Q: The target is 4a-hydroxytetrahydrobiopterin dehydratase from Alicyclobacillus.

Target sequence: MDTPVIEEVLQEWLQEHRDWSRQDKRIRKRFRFKTFPESIQFVNQVAEIAEEHNHHPFIQIDFRVVTLELTSWHARGITVLDLQLADKYDALVED

Starting nanobody: DVQLQASGGGSVQAGGSLRLSCVASQNFDDIFMFGWYRQVPGSQRERVALIGDVSIKYAGSVEGRFTISRDNAKNSIYLQMNNLKPEDSAVYYCRAWATGSYWGQGTQVTVSS

Co-folded model of the target and the binder:
């Protein structure tokens, strides 16, 4: 997955994943939790997935809010892998 | 390039069921999402269902009646359509997303009163 998705694919993905936003060559989502330990648990789960795929997001922790940003710097854009991982991160907080 | 073949359409009375199949010509490794769309003449194709690696989404008009699934061993995805209504009559298309997107040939579904 070394090639960025074409613009049509990215825009259609964003329409189906409205809590994710795009800034240039990155996609971003904020995840809000009721407690700080829950936010840290989420980060640990994200870390496990990132290690499994050897592809790591930018992670910002502001108390009970975790911001994830994904991009593929080798591909200089958003790849299929970025979108697949975004779905996996969403699944960590969805019932 | 991905080639998709959809099948399973036909005629059925309202309340009946049909199962659509879509077979991809290559490995699912590069495909991150599949979908089913439908189109009546004179209208745009509308999204019916999407399935990713871990996520599934439905149009509100079919939720609870239609089920999308995938079988990676058979390179296939399916749409189980239950409790069919005349307004479900359309040509149904499968679609795949990788770095680009690809459409299958349509299969006609006709639901009579």
């Amino acid at each position: 997955m070394d090639t960025p998705v074409i613009e049509e694919v990215l825009q259609e993905w964003l329409q189906e994943h409205r809590d994710w936003s795009r800034q240039d060559k990155r996609i971003r989502k904020r995840f809000r939790f009721k407690t700080f330990p829950e936010s840290i648990q989420f980060v640990n789960q994200v870390a496990e997935i990132a290690e499994e795929h050897n592809h790591h997001p930018f992670i910002q922790i502001d108390f009970r809010v975790v911001t994830l940003e994904l991009t593929s710097w080798h591909a200089r854009g958003i790849t299929v892998l970025d979108l697949q991982l975004a779905d996996k991160y969403d699944a960590l907080v969805e019932d | 390039d991905v080639q998709l073949q959809a099948s399973g359409g036909g005629s059925v009375q309202a309340g009946g069921s049909l199962r659509l199949s879509c077979v991809a010509s290559q490995n699912f490794d590069d495909i991150f999402m599949f979908g089913w769309y439908r189109q009546v003449p004179g209208s745009q194709r509308e999204r019916v269902a999407l399935i990713g690696d871990v996520s599934i989404k439905y149009a509100g008009s079919v939720e609870g009646r239609f089920t999308i699934s995938r079988d990676n061993a058979k390179n296939s995805i399916y749409l189980q359509m239950n409790n069919l209504k005349p307004e479900d009559s359309a040509v149904y298309y499968c679609r795949a997303w990788a770095t680009g997107s690809y459409w299958g040939q349509g299969t006609q579904v006709t639901v009579s009163s």

A: Every structure and effect on binding here is a computed prediction, presumably reasonable but not measured.

Q: Does swapping the binder's aspartate 30 to tyrosine, lysine 57 to phenylalanine and tryptophan 97 to arginine improve binding?

A: No, a large regression is predicted, so the start remains the current lead. There, Trp97 rests on target Val9 and hydrogen-bonds to Glu12, while Lys57 meets target His17 and the Glu16 backbone. Asp30 is peripheral. The variant cannot be placed reliably, so blaming the loss of those contacts is only an inference.

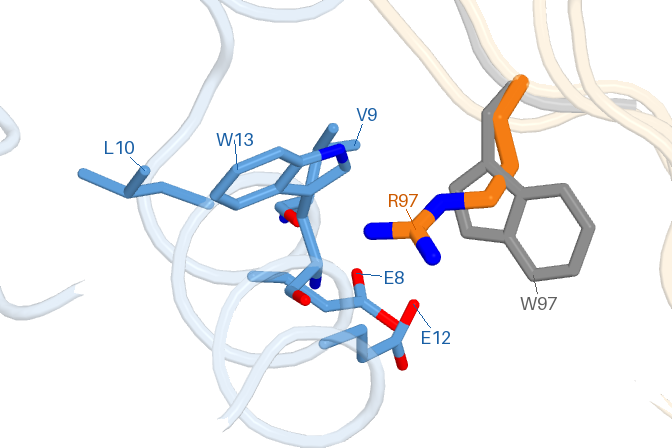
Tryptophan 97 to arginine, overlaid on the earlier pose near target Val9 and Glu12, with the old side chain gray, the new one orange and target residues blue. Only one of the repeated predictions is pictured each time, with dashes for its possible hydrogen bonds; only those that persist from model to model count as bonds in the text.

Q: Up, down or flat: binding after phenylalanine 32 to tyrosine and serine 101 to glutamine?

A: Far down in the prediction, with no dependable pose. Binder Phe32, in CDR1, covers a mostly nonpolar target patch of Val9, Trp13, Val80, Leu83 and Gln84, whereas Ser101 only grazes the target. A hydroxyl may be costly to bury there, though neither swap is tested alone.

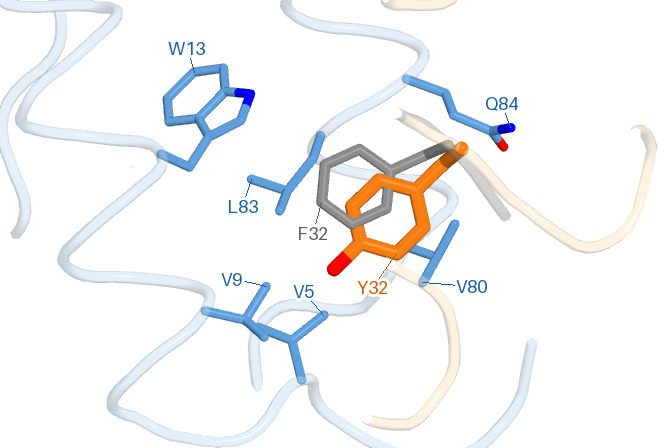
Phenylalanine 32 to tyrosine, overlaid on the earlier pose near target Trp13, Val80 and Leu83.

Q: Does changing isoleucine 31 to threonine and phenylalanine 32 to methionine impair binding?

A: Yes, predicted binding is badly impaired. Binder Ile31 only brushes target Gln84, and a flexible methionine might fill the nonpolar patch poorly. Without a trustworthy pose, the cause stays open.

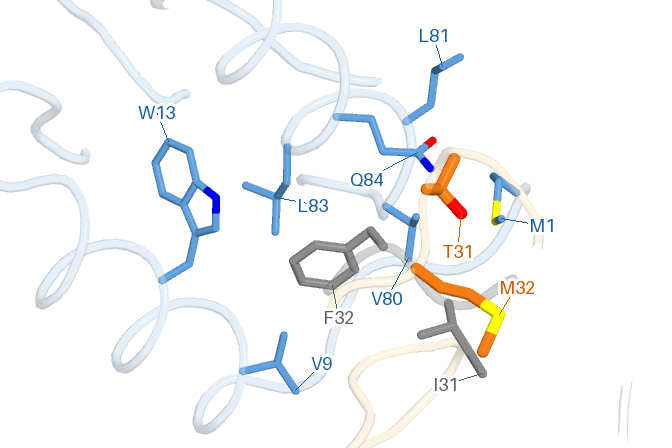
Phenylalanine 32 to methionine and isoleucine 31 to threonine, overlaid on the earlier pose near target Val80 and Gln84.

Q: Is phenylalanine 32 to valine, with aspartate 53 to glycine and glycine 100 to alanine, an improvement?

A: Yes, a predicted improvement, and it becomes the current lead. Val32 keeps contact with target Val80 and Leu83, and Ala100 settles against target Ile6. Asp53's hydrogen bond to target Gln84 goes, but the backbones of binder Asp29 and Ile31 now bond to that glutamine, and binder Met33 reaches target Trp13. The smaller valine may let CDR1 sit closer, offsetting some lost CDR2 packing, but the credit belongs to the swaps together.

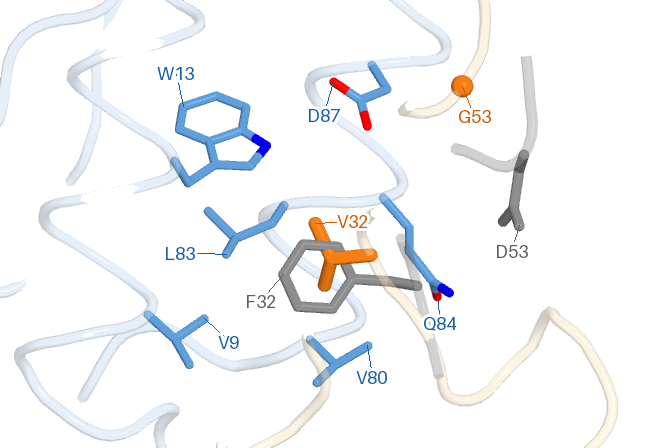
Phenylalanine 32 to valine and aspartate 53 to glycine, with target Val80, Leu83, Gln84 and Asp87.

Q: Is binding up, down or flat after aspartate 30 to serine, valine 32 to tyrosine and arginine 95 to histidine?

A: Sharply down, as modelled. Tyr32 gains hydrogen bonds to target Trp13 and Asp87, and position 30 stays marginal. However, His95, in CDR3, loses the arginine's salt bridges to target Glu8 and Glu12. A shorter, mostly neutral histidine probably cannot serve those acids.

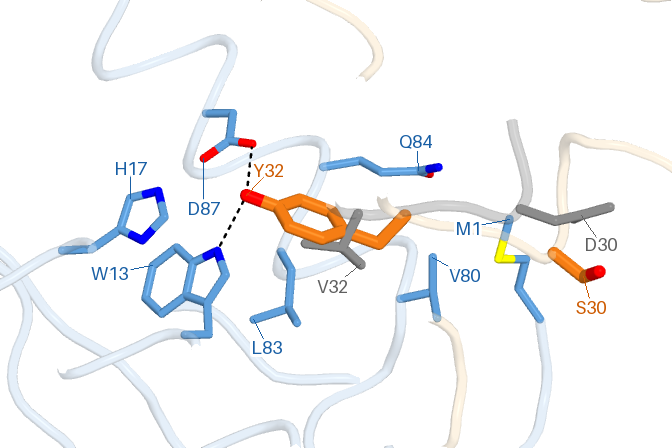
Valine 32 to tyrosine and aspartate 30 to serine, with target Trp13, Val80 and Asp87.

Q: Do methionine 33 to tyrosine and valine 54 to isoleucine impair binding?

A: Yes, binding is expected to weaken. Met33 touches target Trp13, while Tyr33 spreads along the helix from Val9 to Glu16. Position 54 moves from target Ala91 to His17. The pose shifts, losing the CDR1 backbone bonds to target Gln84, which may outweigh the added packing.

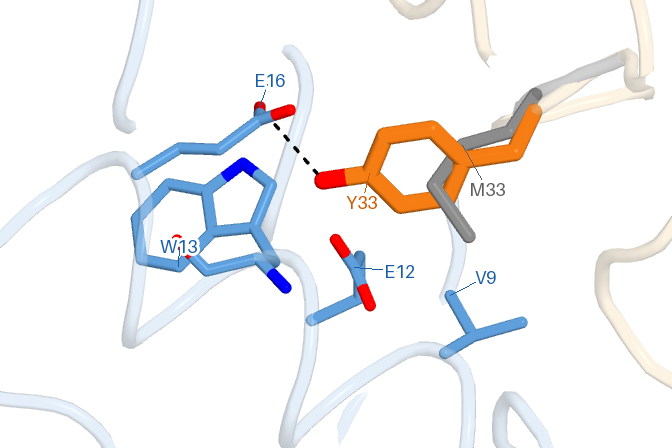
Methionine 33 to tyrosine near target Trp13 and Glu16, with the old binder overlaid on the new pose.

Q: Does the variant with phenylalanine 28 to tryptophan and arginine 95 to phenylalanine bind better?

A: No, the prediction is a severe regression with no reliable placement. Binder Phe28 merely skims target Gln84, so the likelier cause is removing the charge that pairs with target Glu8 and Glu12.

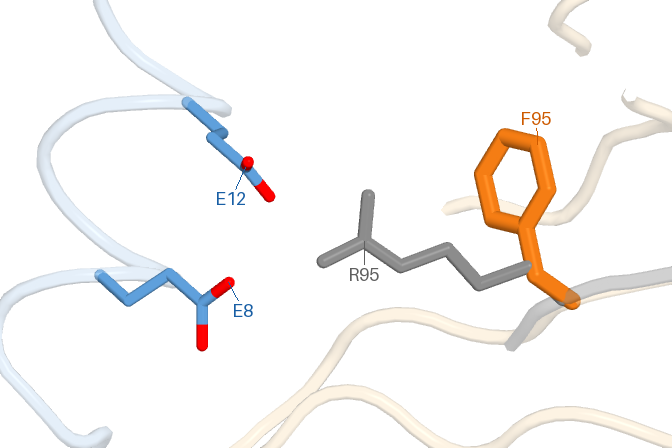
Arginine 95 to phenylalanine, overlaid on the earlier pose beside target Glu8 and Glu12.

Q: Up, down or flat after lysine 57 to alanine and arginine 95 to proline?

A: Computed binding is far down. Ala57 gives up the lysine's salt bridge and hydrogen bond with target Glu16, and Pro95 makes no lasting contact. Binder Tyr37 and Ser101 pick up hydrogen bonds to target Glu12 and Glu8, but these neutral partners seem poor substitutes for positive charges.

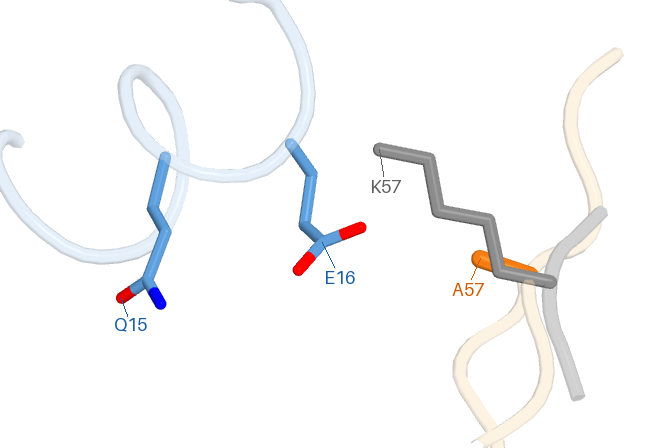
Lysine 57 to alanine, with target Gln15 and Glu16.

Q: Does binding suffer with phenylalanine 28 to leucine, valine 32 to threonine and alanine 98 to proline?

A: Yes, heavily in the prediction, and no clear pose emerges. Binder Phe28 and Ala98 make only glancing contacts in the current lead. Threonine may be too polar for target Val80 and Leu83, or proline may distort CDR3; this step cannot separate them.

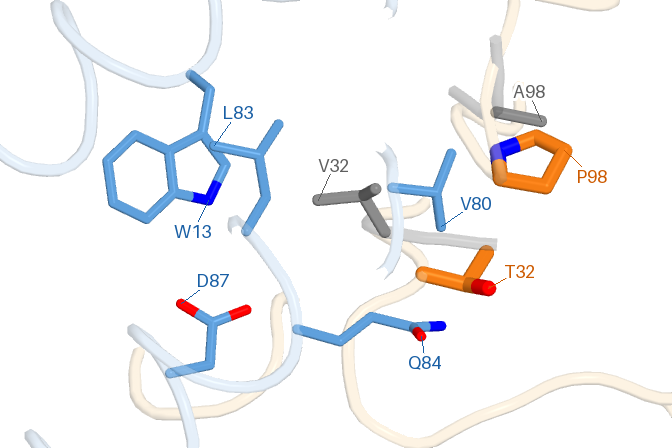
Valine 32 to threonine and alanine 98 to proline, overlaid on the earlier pose near target Val80 and Leu83.

Q: Do isoleucine 31 to phenylalanine and serine 55 to lysine represent an improvement?

A: Yes, modelled binding improves, and both swaps join the current lead. Phe31 keeps the backbone hydrogen bond to target Gln84, which needs no particular side chain. Lys55, in CDR2, reaches target His17, where serine had no stable contact. That extra reach may help, though it is not tested alone.

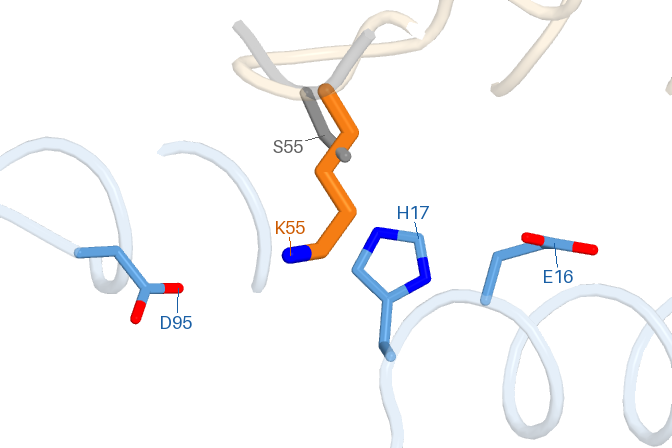
Serine 55 to lysine, with target Glu16, His17 and Asp95.

Q: Where does binding go after glycine 52 to arginine and isoleucine 56 to threonine: up, down or flat?

A: Down, by a large predicted margin. Arg52 gains a salt bridge to target Glu16, but the binder shifts, losing its backbone bonds to target Gln84 and Val32's contact with target Leu83. Neither residue at binder position 56 holds onto the target, so any effect there is probably indirect.

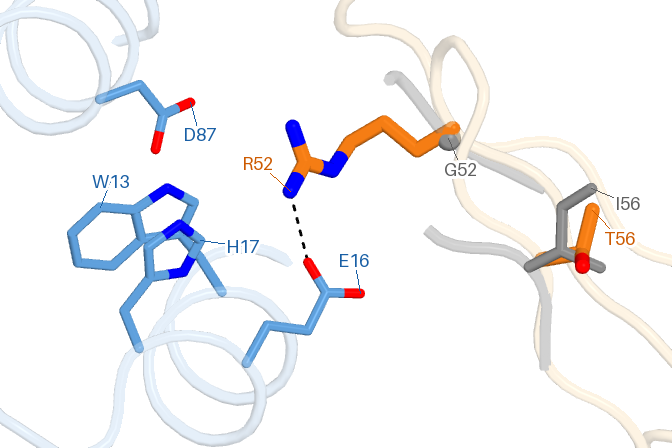
Glycine 52 to arginine and isoleucine 56 to threonine near target Glu16 and His17, with the old binder overlaid on the new pose.

Q: Does glycine 52 to arginine impair binding when paired with phenylalanine 28 to leucine?

A: No, it improves predicted binding, and this pair is carried forward. Arg52 lies along target Glu16 and His17, hydrogen-bonding to the histidine and the glutamate's backbone, a bond binder Lys57 gives up. Binder Lys55 moves to target Glu94, and Leu28 has no steady contact. Since the same arginine fares so differently in the previous step, its companion swap evidently matters.

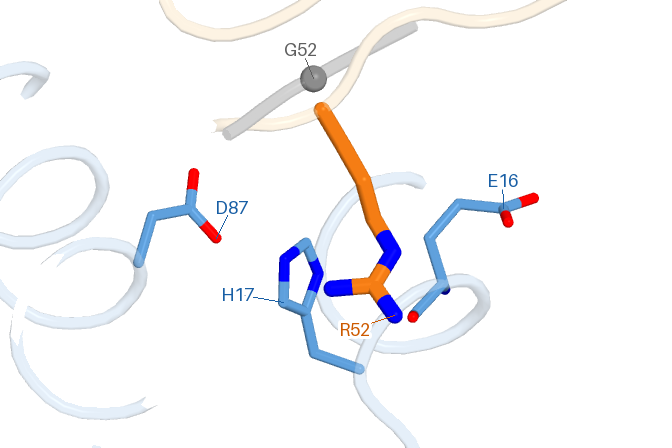
Glycine 52 to arginine, with target Glu16, His17 and Asp87.

Q: Is binding improved by methionine 33 to serine and serine 101 to arginine?

A: No, a large regression is computed. Arg101 adds a salt bridge to target Glu12, but binder Arg95 loses its own to target Glu8, so the arginines may compete. Ser33 abandons the methionine's packing against target Trp13 and Glu16, and binder Val32 also leaves that tryptophan.

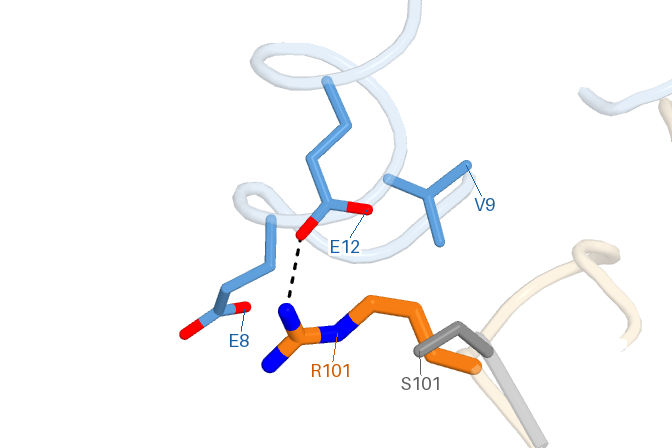
Serine 101 to arginine, with target Glu8, Val9 and Glu12.

Q: Up, down or flat: arginine 52 to serine with serine 101 to valine?

A: About flat in the prediction, so the current lead stays. Ser52 hydrogen-bonds to target His17 and Asp87, binder Lys57 regains the target Glu16 backbone, and Val101 leans on target Glu8. These gains seem to balance losing the arginine's packing and Lys55's contact with target Glu94.

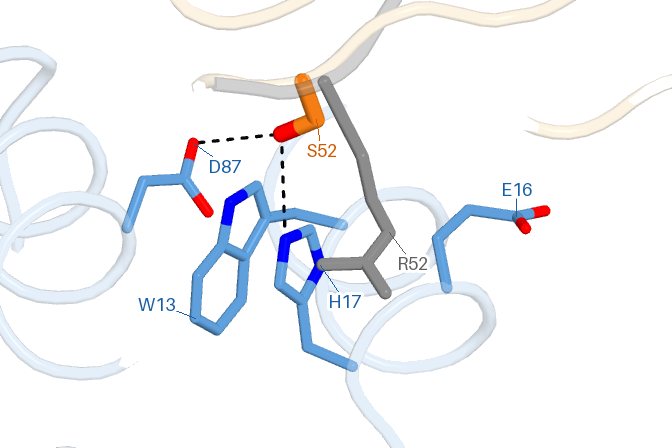
Arginine 52 to serine, with target Glu16, His17 and Asp87.

Q: Do aspartate 30 to glutamate and threonine 99 to serine impair binding?

A: No, predicted binding is left intact, though neither swap is kept. Position 30 remains at the fringe. Like threonine, Ser99 touches target Thr3 and bonds backbone to backbone with Ile6, so the missing methyl appears to matter little.

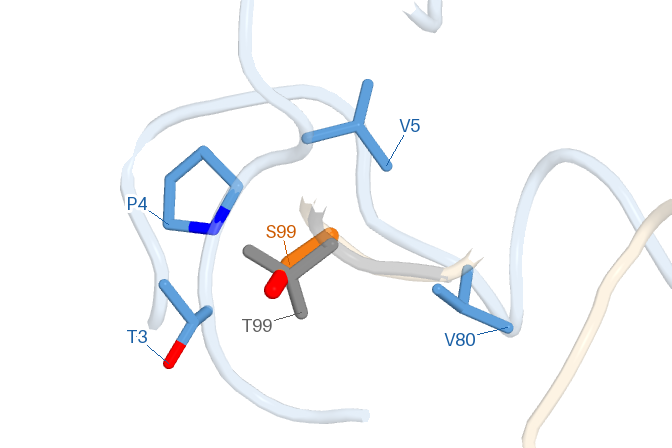
Threonine 99 to serine, with target Thr3, Pro4 and Val5.

Q: Does combining arginine 95 to asparagine, threonine 99 to proline and serine 101 to alanine bring an improvement?

A: No, a steep regression is expected. Pro99 preserves the backbone bond to target Ile6, and position 101 stays peripheral. Asn95 loses the salt bridges to target Glu8 and Glu12, and binder Trp97 loses its hydrogen bond to the latter. Those losses look the likeliest cause, even though binder Arg47 now pairs with target Glu12.

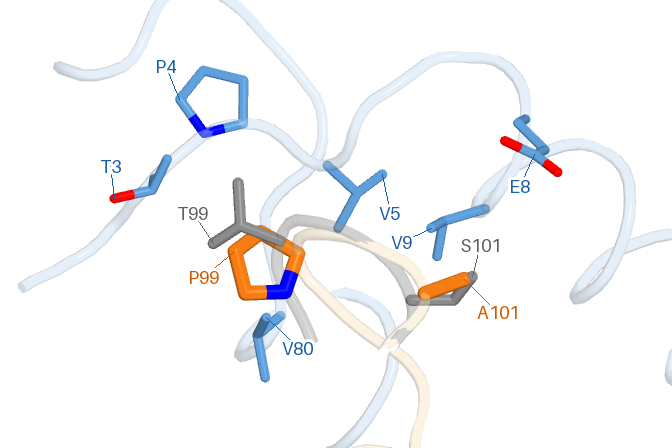
Threonine 99 to proline and serine 101 to alanine, with target Thr3, Val5, Val9 and Val80.

Q: Is binding up, down or flat with glycine 53 to methionine and alanine 98 to leucine?

A: Down, as modelled. Met53 reaches target Lys88 and Leu98 presses on target Val80, where the smaller residues hardly made contact. Meanwhile binder Val32 parts from target Trp13. Added bulk might hold CDR1 away, but the contacts do not clearly explain the drop.

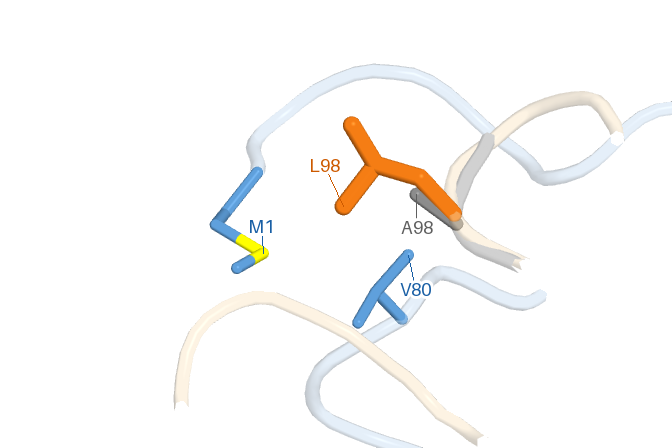
Alanine 98 to leucine, with target Met1 and Val80.

Q: Is binding impaired by methionine 33 to phenylalanine and arginine 95 to asparagine?

A: Yes, predicted binding is greatly impaired. Phe33 keeps target Trp13 and Glu16 and adds Glu12 and His17. Yet Asn95 again forfeits the salt bridges, and binder Trp97 its hydrogen bond. Broader packing apparently does not replace those polar contacts.

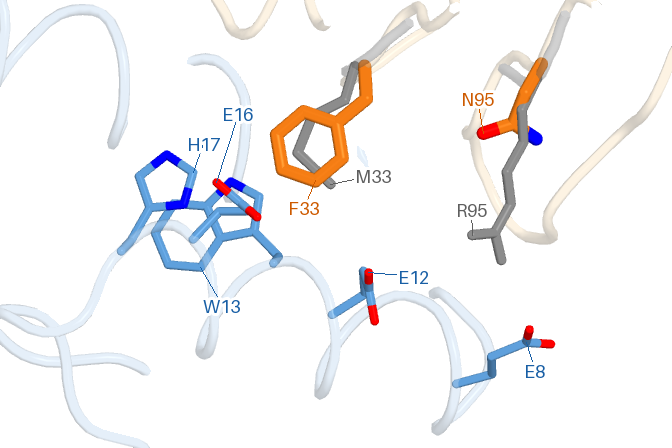
Methionine 33 to phenylalanine and arginine 95 to asparagine, with target Glu8, Glu12, Trp13 and Glu16.

Q: Do valine 32 to tyrosine, arginine 95 to glycine and threonine 99 to methionine improve binding?

A: No, a major regression is predicted, without a credible pose. Tyrosine may crowd the valine's site on target Trp13, Leu83 and Gln84, and glycine offers the target glutamates no charge. Whether Met99 keeps the backbone bond to target Ile6 is unknown.

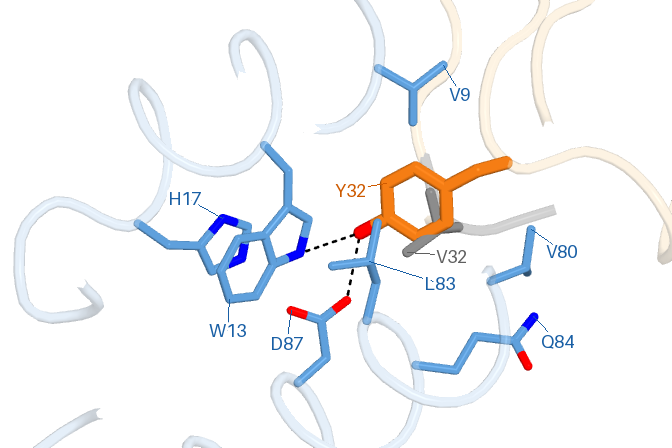
Valine 32 to tyrosine, with target Trp13, Leu83 and Gln84.

Q: Which design comes out best overall?

A: The current lead, predicted to bind far better than the start: DVQLQASGGGSVQAGGSLRLSCVASQNLDDFVMFGWYRQVPGSQRERVALIRGVKIKYAGSVEGRFTISRDNAKNSIYLQMNNLKPEDSAVYYCRAWATASYWGQGTQVTVSS

It carries phenylalanine 28 to leucine, isoleucine 31 to phenylalanine, phenylalanine 32 to valine, glycine 52 to arginine, aspartate 53 to glycine, serine 55 to lysine and glycine 100 to alanine.

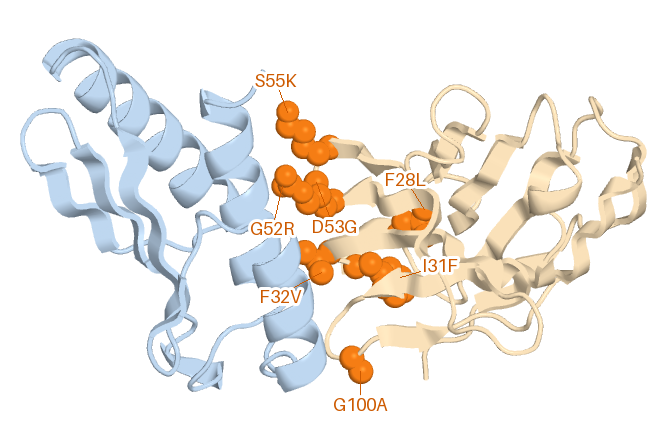
The whole final complex, target pale blue and binder pale orange, with side chains that differ from the start as orange spheres.

Q: What does this target want from a binder?

A: The predictions favor positive side chains facing its acids: binder Arg95 for target Glu8 and Glu12, framework Arg47 and CDR2 Lys57 for target Glu16, and Lys55 for target Glu94. Binder position 52 suits a hydrogen-bonding partner for target His17, whether arginine or serine.

They also favor nonpolar packing, with compact Val32 and flexible Met33 around target Trp13, Trp97 on target Val9 and Ala100 on target Ile6. Backbone hydrogen bonds complete the interface, from binder positions 29 and 31 to target Gln84 and from 99 to target Ile6.

Above all, they argue against replacing binder Arg95, since every variant lacking it fares far worse. Tyrosine at 32, aromatics or serine at 33, and swaps that pull CDR1 off target Gln84 also accompany weaker predicted binding. Because the swaps always come in groups, each of these preferences is an inference.